# A minibinder against a bacterial non-canonical purine NTP pyrophosphatase

A loop tyrosine was the most distinctive residue of the site on the target, a bacterial non-canonical purine NTP pyrophosphatase. The third and fourth helices of an 89-residue minibinder met around it. Every structure and outcome here was computed, and none came from a measurement.

Target sequence: MKVLLASGNPGKIEEYTKFLSEAGIEIETLKSLDIKNGFEERGQTFTENAQGKAIYYYQIAKIPTIAEDSGLEIDYLNGEPGVKSRRWLGYTLSDEEALRLLKEKIQHIPPNKRSARFTAVTCLVKSEKEIHTVHHAITGQLTDEVNKYFPPGFPYRALFIENTFRKYLMDLSEDEYSQINHRKKNIEEIIKYL

Starting binder: GILSAIIKLYVALNSDVSPEEREKIAKEVLKKALDVIKNSKSEEEKVLMRRLKMYVIYLLETGKITPNIIKAIGKIIIDHYEIRQRLKQ

Here is the predicted structure of the unmutated complex.
């Protein structure tokens, strides 16, 4: 069975490809299908964006399509940046700009009120009449010490300590990350419909 | 080994080598990193190589050379040297 992963993020592509291939599912990407159409995220929730993206690219590719919307939600900031995680200032931020902005905002949050989460919503459009949406999150606390490493495309992870092992995400072992990986949990649920 | 391959990549990222040569070097690093992730008995070394893998895959998929990537590769060289010294104990 072949599905389209409608994402341009290499990190997301790697994780989806890994877990879906373990289930015997072959992944096409926007690049592999030479789909150059962009999708403008206009939704107010992760669900709206994930569903809109999956539907949009399903109509182009005409095969089962998976899309994700994800981001950082900070409790003290009423869930910001949320859906605007890469567009917090109204325009697309570089990794360096995003990291700098978050560090600045953390300085205005009391140390004991820095709870936050990375939320991922995954949508599968299997056919015009079969749409499935699932979500999971990694909970944690913001910190004002920047981690030595962060993955490209995920700059906010440099300022976040997850609650289960009390580590930066990049410092987790593969087994530790596997236990809390919100994207993996979404994939495990979505596979049941494939 | 892996350390010399990482240094070669770091040099390539800071020089005017062709995109084709840089890709070849990056692919060599990726192969060696995967071997270390599979075979090392050091969890610390595996974590470091998993970080390296993420940067190298990004380079190969996008062709983008960003300050974060150059800085990270340099830090990985230092961290790997330090891990190797501890493993010799």
């Amino acid at each position: 069975m072949k599905v389209l992963l409608a994402s341009g993020n290499p990190g997301k592509i790697e994780e989806y490809t890994k877990f879906l291939s373990e289930a015997g599912i072959e992944i096409e990407t926007l690049k592999s299908l030479d789909i150059k159409n962009g999708f403008e995220e206009r939704g107010q929730t992760f669900t709206e964006n994930a569903q809109g993206k999956a539907i949009y690219y399903y109509q182009i590719a005409k095969i089962p399509t998976i899309a994700e919307d994800s981001g950082l939600e900070i409790d003290y900031l009423n869930g910001e940046p949320g859906v605007k995680s890469r567009r917090w200032l109204g325009y697309t931020l570089s990794d360096e700009e995003a990291l700098r902005l978050l560090k600045e905002k953390i300085q205005h949050i009391p140390p004991n009120k820095r709870s936050a989460r990375f939320t991922a919503v995954t949508c599968l459009v299997k056919s015009e009449k079969e749409i499935h949406t699932v979500h999971h999150a990694i909970t944690g606390q913001l910190t004002d010490e920047v981690n030595k490493y962060f993955p490209p495309g995920f700059p906010y992870r440099a300022l976040f300590i997850e609650n289960t092992f009390r580590k930066y995400l990049m410092d987790l072992s593969e087994d530790e990350y596997s236990q809390i990986n919100h994207r993996k949990k979404n994939i495990e649920e979505i596979i049941k419909y494939l | 080994g892996i350390l010399s391959a990482i240094i070669k990549l770091y040099v390539a990222l800071n020089s005017d080598v062709s995109p084709e040569e840089r890709e070849k070097i990056a692919k060599e690093v990726l192969k060696k990193a995967l071997d270390v992730i599979k075979n090392s008995k050091s969890e610390e070394e595996k974590v470091l190589m998993r970080r390296l893998k993420m940067y190298v895959i990004y380079l190969l998929e996008t062709g983008k050379i960003t300050p974060n990537i150059i800085k990270a590769i340099g830090k990985i060289i230092i961290d790997h040297y330090e891990i190797r010294q501890r493993l010799k104990q």

That tyrosine, target Y149, lay in a loop spanning K148 to P152. The binder also reached the target's stretch beginning at M170, and its helical residues P10 and E14. Each variant was made from, and compared with, the best binder so far, called the reference.

## 1. K53W, Y58R, A72Y and I76Y

In the starting binder, K53 formed a salt bridge with target E14, Y58 lay against P10 and P152, and A72 and I76 touched Y149. Replacing all four ranked far worse, and the reference stayed. No reliable binding arrangement emerged. The loss of a charge pair or crowding around Y149 may have contributed, but no single change could be blamed.

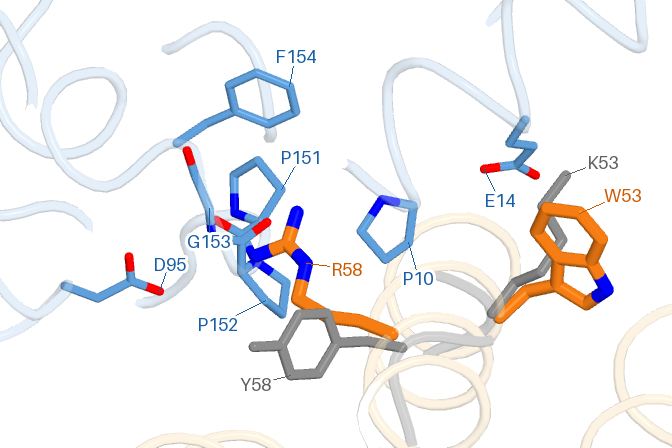
Y58R and K53W overlaid on the earlier complex near target P10, E14 and P152, with old side chains gray, new ones orange and target residues blue. The close-ups each come from a single predicted structure, whose polar contacts are dashed; some don't hold up in repeat predictions, and the text doesn't count them.

## 2. K75Y

Binder K75, on helix 4, touched target Y149 and shared a backbone hydrogen bond with it. Tyrosine was favored by the calculation and entered the reference. It kept both interactions and also rested against target K148, although binder V47 lost contact with D171. The ring probably offered the loop a broader, less flexible surface than lysine had.

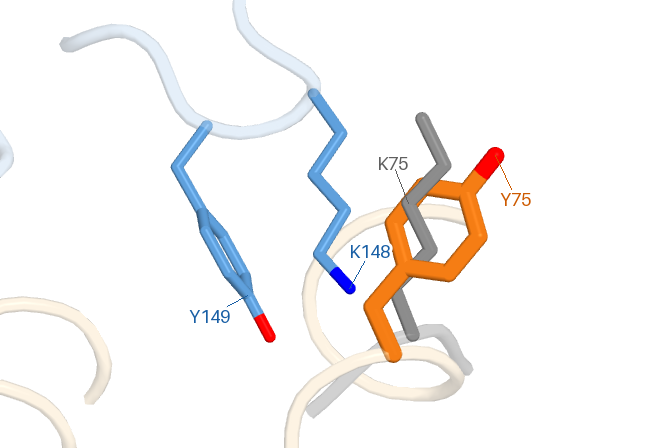
K75Y beside target K148 and Y149.

## 3. V36A, V47I, L60V and I73V

Of these binder residues, only V47 on helix 3 consistently touched the target, at S173. The variant ranked better, and all four changes were carried forward. I47 reached target D171 and L172 as well as S173, while binder P67 gained contact with E96 and Y58 left P10. Isoleucine's extra carbon plausibly improved the fit, though the other changes may have mattered too.

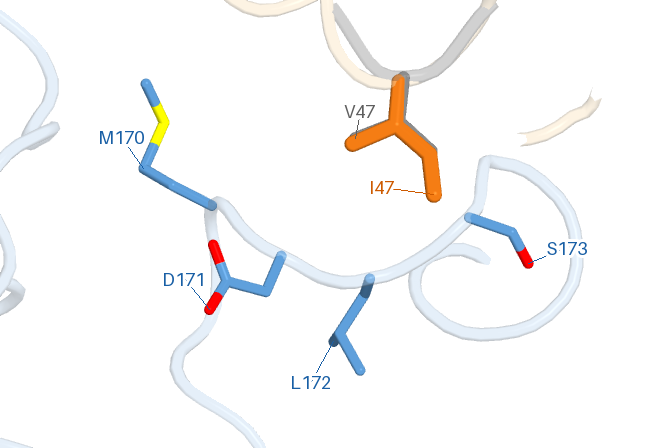
V47I beside target D171, L172 and S173.

## 4. D79S

Binder D79, on helix 4, made a salt bridge with target K148 and a hydrogen bond to Y149. The predicted effect of serine was negative, so aspartate stayed. S79 only grazed Y149, and binder Y75 and I76 lost their backbone hydrogen bonds with that tyrosine. The carboxylate seemed to hold the loop in position against the helix.

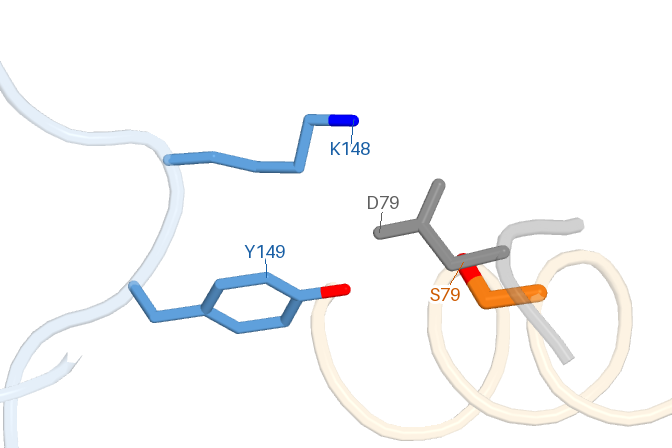
D79S with target K148 and Y149.

## 5. R51Y

Binder R51, on helix 3, lay against target Y149 and M170, hydrogen-bonded to the M170 backbone and paired with the charge of D171. Tyrosine was expected to hurt and was not kept. It preserved the packing and hydrogen-bonded to M170 and D171, but could not form the salt bridge. Binder R50 gained a bond to the L172 backbone but lost its salt bridge with target E174, and I47 left L172 and S173. This acidic stretch appeared to prefer a positive partner.

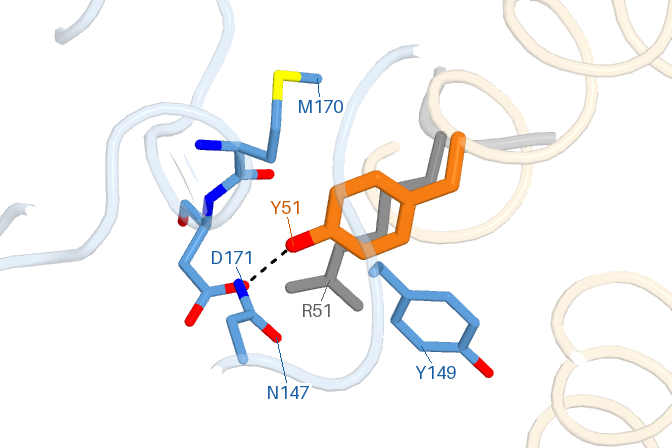
R51Y among target Y149, M170 and D171.

## 6. I47K and Y75K

Binder I47 covered target D171 to S173, and Y75 lay against K148 and Y149. The two lysines were predicted to destabilize the complex greatly, and both were discarded. K47 made only a hydrogen bond to the D171 backbone, while K75 still touched both loop residues but bonded to the K148 backbone instead of Y149. Binder E43 also left S173. Reduced nonpolar packing on both helices was a likely cause.

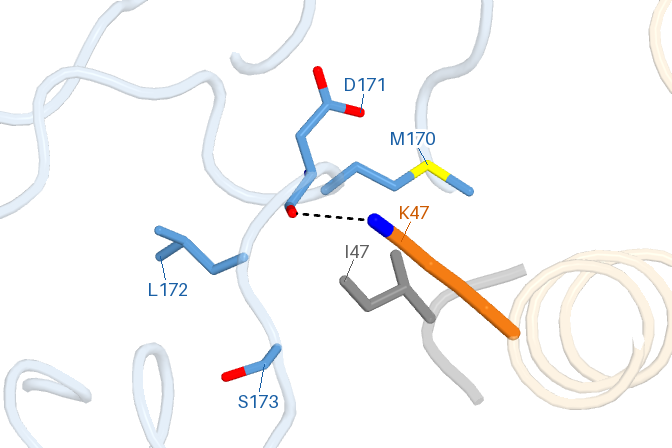
I47K near target M170 to S173.

## 7. M54F and I76E

Binder M54 sat against target P151 and M170, while I76 touched Y149 and shared a backbone hydrogen bond with it. This pair was strongly disfavored, leaving the reference unchanged. The binder could not be placed with confidence. Phenylalanine may have been too bulky, or glutamate costly to bury beside the target's ring, but the variant did not separate these possibilities.

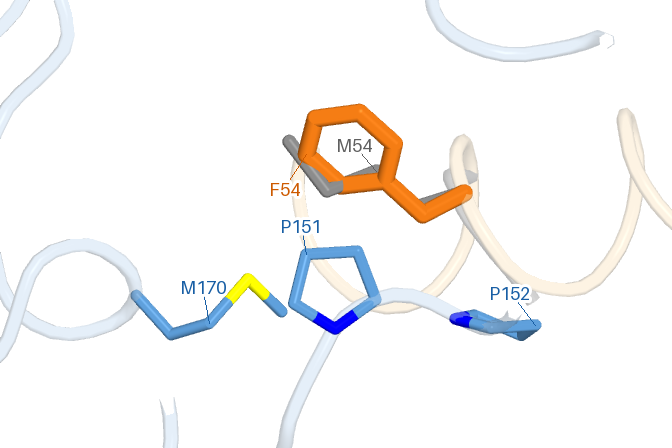
M54F with target P151, P152 and M170.

## 8. E43V, R50Y, R51E and I76V

Binder E43 touched target S173, R50 and R51 formed salt bridges with E174 and D171, and I76 met Y149. Together the changes ranked far worse, and none was retained. The prediction gave no dependable complex. Removing both arginines and putting an acid near D171 probably spoiled the charge match, though the valines could also have contributed.

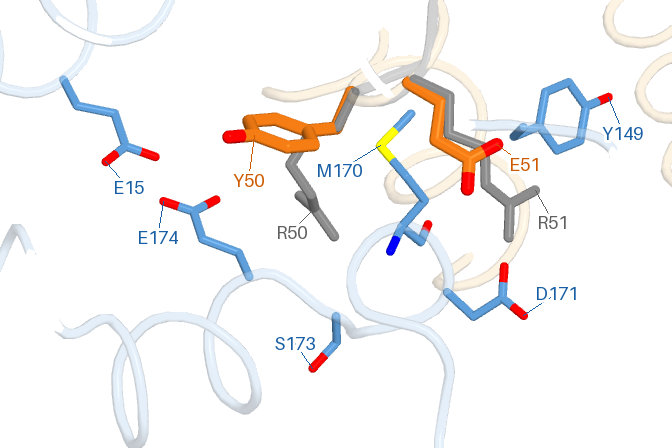
R51E and R50Y overlaid on the earlier complex near target M170, D171 and E174.

## 9. E43L

Binder E43, on helix 3, touched only target S173. Leucine had a large negative predicted effect and was dropped. No well-defined placement remained, which so modest a contact did not explain.

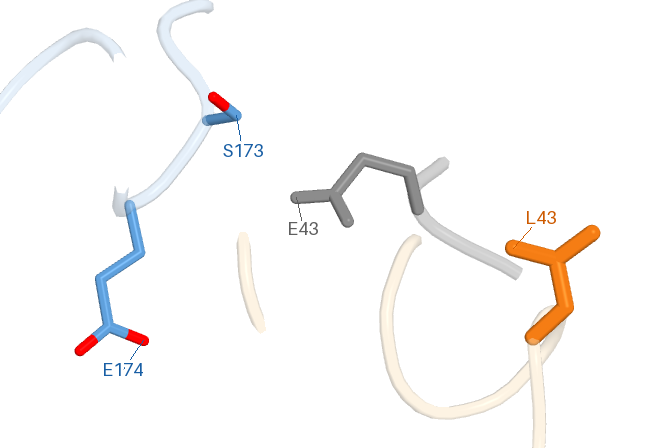
E43L overlaid on the earlier complex beside target S173 and E174.

## 10. Y55M and N68E

Binder Y55 spanned target Y149, F150 and P152, N68 touched F150, and both hydrogen-bonded to the F150 backbone. The calculation disfavored the variant, so the reference stood. Both hydrogen bonds disappeared, and M55 touched only P152. E68 still met F150 but sat close to the negative charge of target E96. Either the looser hold on the loop or repulsion could have accounted for the result.

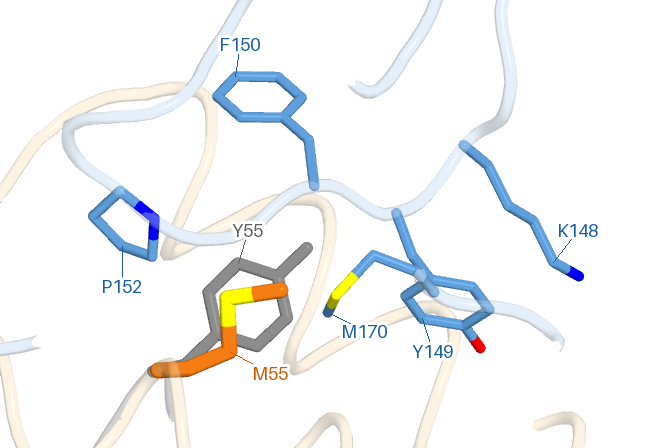
Y55M against target Y149, F150 and P152.

## 11. R50Y

Binder R50, on helix 3, lay along target E174 in a salt bridge. Tyrosine was expected to hurt considerably, and arginine remained. Y50 found no lasting partner, the binder shifted, and its E43 and I47 lost contacts along target D171 to S173. The charge pair likely anchored this part of the helix.

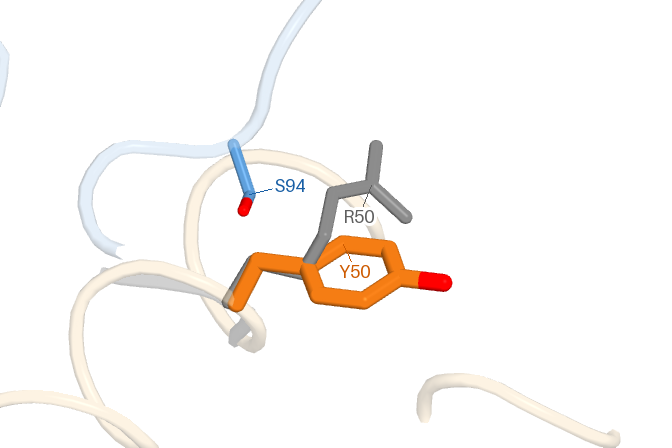
R50Y near target S94, with the old binder overlaid on the new placement.

## 12. N68H and Y81K

On binder helix 4, N68 touched target F150 and bonded to its backbone, whereas Y81 had no persistent target contact. The changes were predicted to stabilize the complex, and both joined the reference. H68 kept the same interactions, K81 made no lasting ones, and binder P67 left target E96. Histidine's ring may have suited F150, but the contacts did not show which change helped.

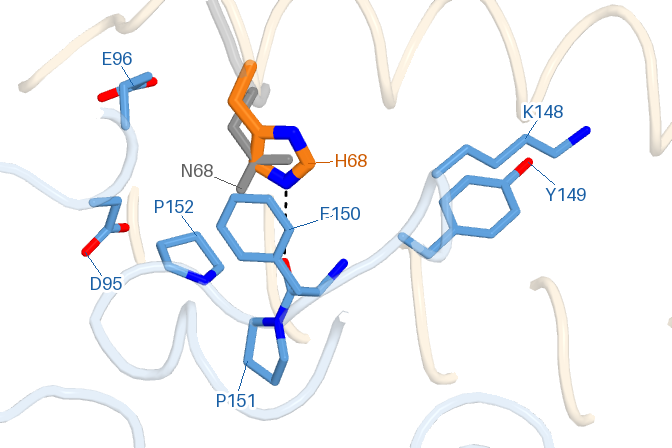
N68H near target E96, F150 and P151.

## 13. I47K

Binder I47, lying across target D171, L172 and S173, was now changed alone. Lysine ranked worse and was set aside. It touched only D171, and binder E43, R50 and R51 each lost an interaction with that stretch, although M54 gained contact with target F150 and P152. A branched nonpolar side chain apparently fitted better, despite the nearby acids. The larger drop in variant 6 suggested that Y75K had added its own cost, though the references differed.

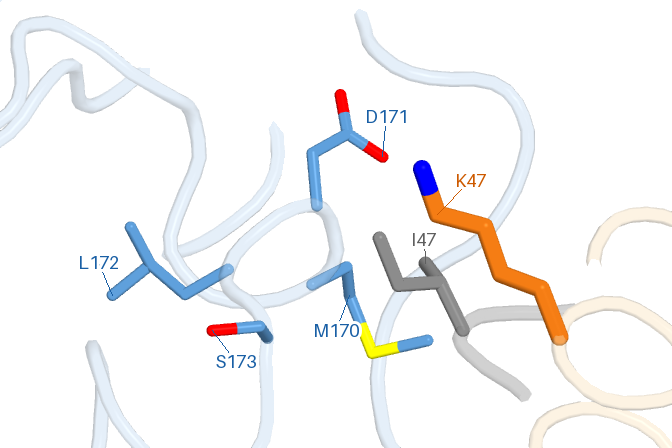
I47K facing target D171, L172 and S173.

## 14. R51K

Binder R51 still touched target Y149 and M170, bonded to the M170 backbone and paired with D171. The predicted effect of lysine was roughly neutral, and the reference kept arginine. K51 preserved the packing and salt bridge without the backbone bond. Together with R51Y, this suggested that charge mattered more than that hydrogen bond.

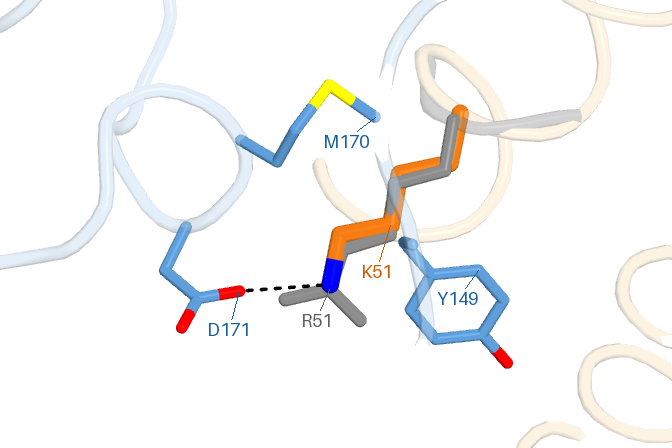
R51K with target Y149, M170 and D171.

## 15. Y55N

Binder Y55, on helix 3, rested against target Y149 and P152 and bonded to the F150 backbone. Asparagine was predicted to destabilize the complex and was not adopted. It reached only P152, and binder A72 lost contact with Y149, although I57 gained one with target P10. Like methionine, it probably lacked the combination of ring surface and far-reaching hydroxyl that suited the loop.

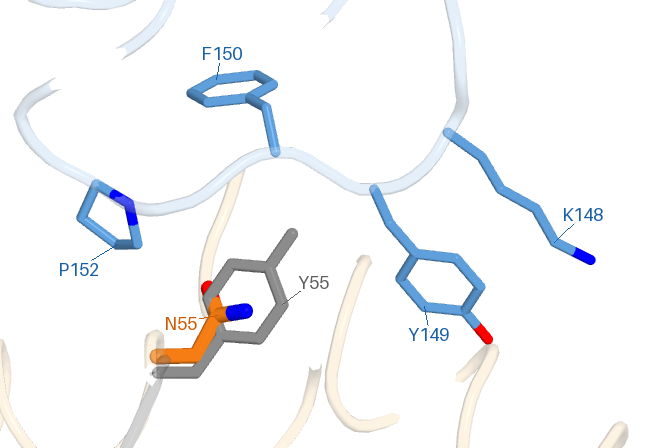
Y55N beside target Y149, F150 and P152.

## The final design and what the target favored

Variant 12 was the best overall and ranked far better than the start, with a confidently predicted interface. It carried V36A, V47I, L60V, N68H, I73V, K75Y and Y81K.

Final binder: GILSAIIKLYVALNSDVSPEEREKIAKEVLKKALDAIKNSKSEEEKILMRRLKMYVIYLVETGKITPHIIKAVGYIIIDHKEIRQRLKQ

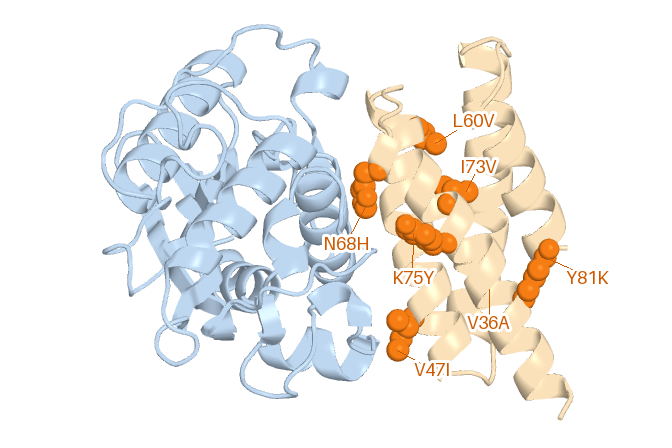
The final complex, with the target pale blue, the binder pale orange and side chains that differ from the start as orange spheres.

The predictions favored enclosing target Y149 with tyrosines at binder positions 55 and 75, while D79 linked it to target K148. Nonpolar binder residues L48, M54, A72 and I76 lined this loop and H68 bonded to its backbone, though none of these was tested alone. Along target M170 to E174, the calculation preferred a binder with arginine at 50, arginine or lysine at 51, a branched nonpolar residue at 47 and, for unclear reasons, glutamate at 43.

The predictions argued against removing the salt bridges at binder positions 50, 51 and 79, shrinking Y55, or placing lysine at 47 or leucine at 43. Added bulk at 54, 72 or 76 and acids at 68 or 76 also appeared in disfavored variants, but only alongside other changes.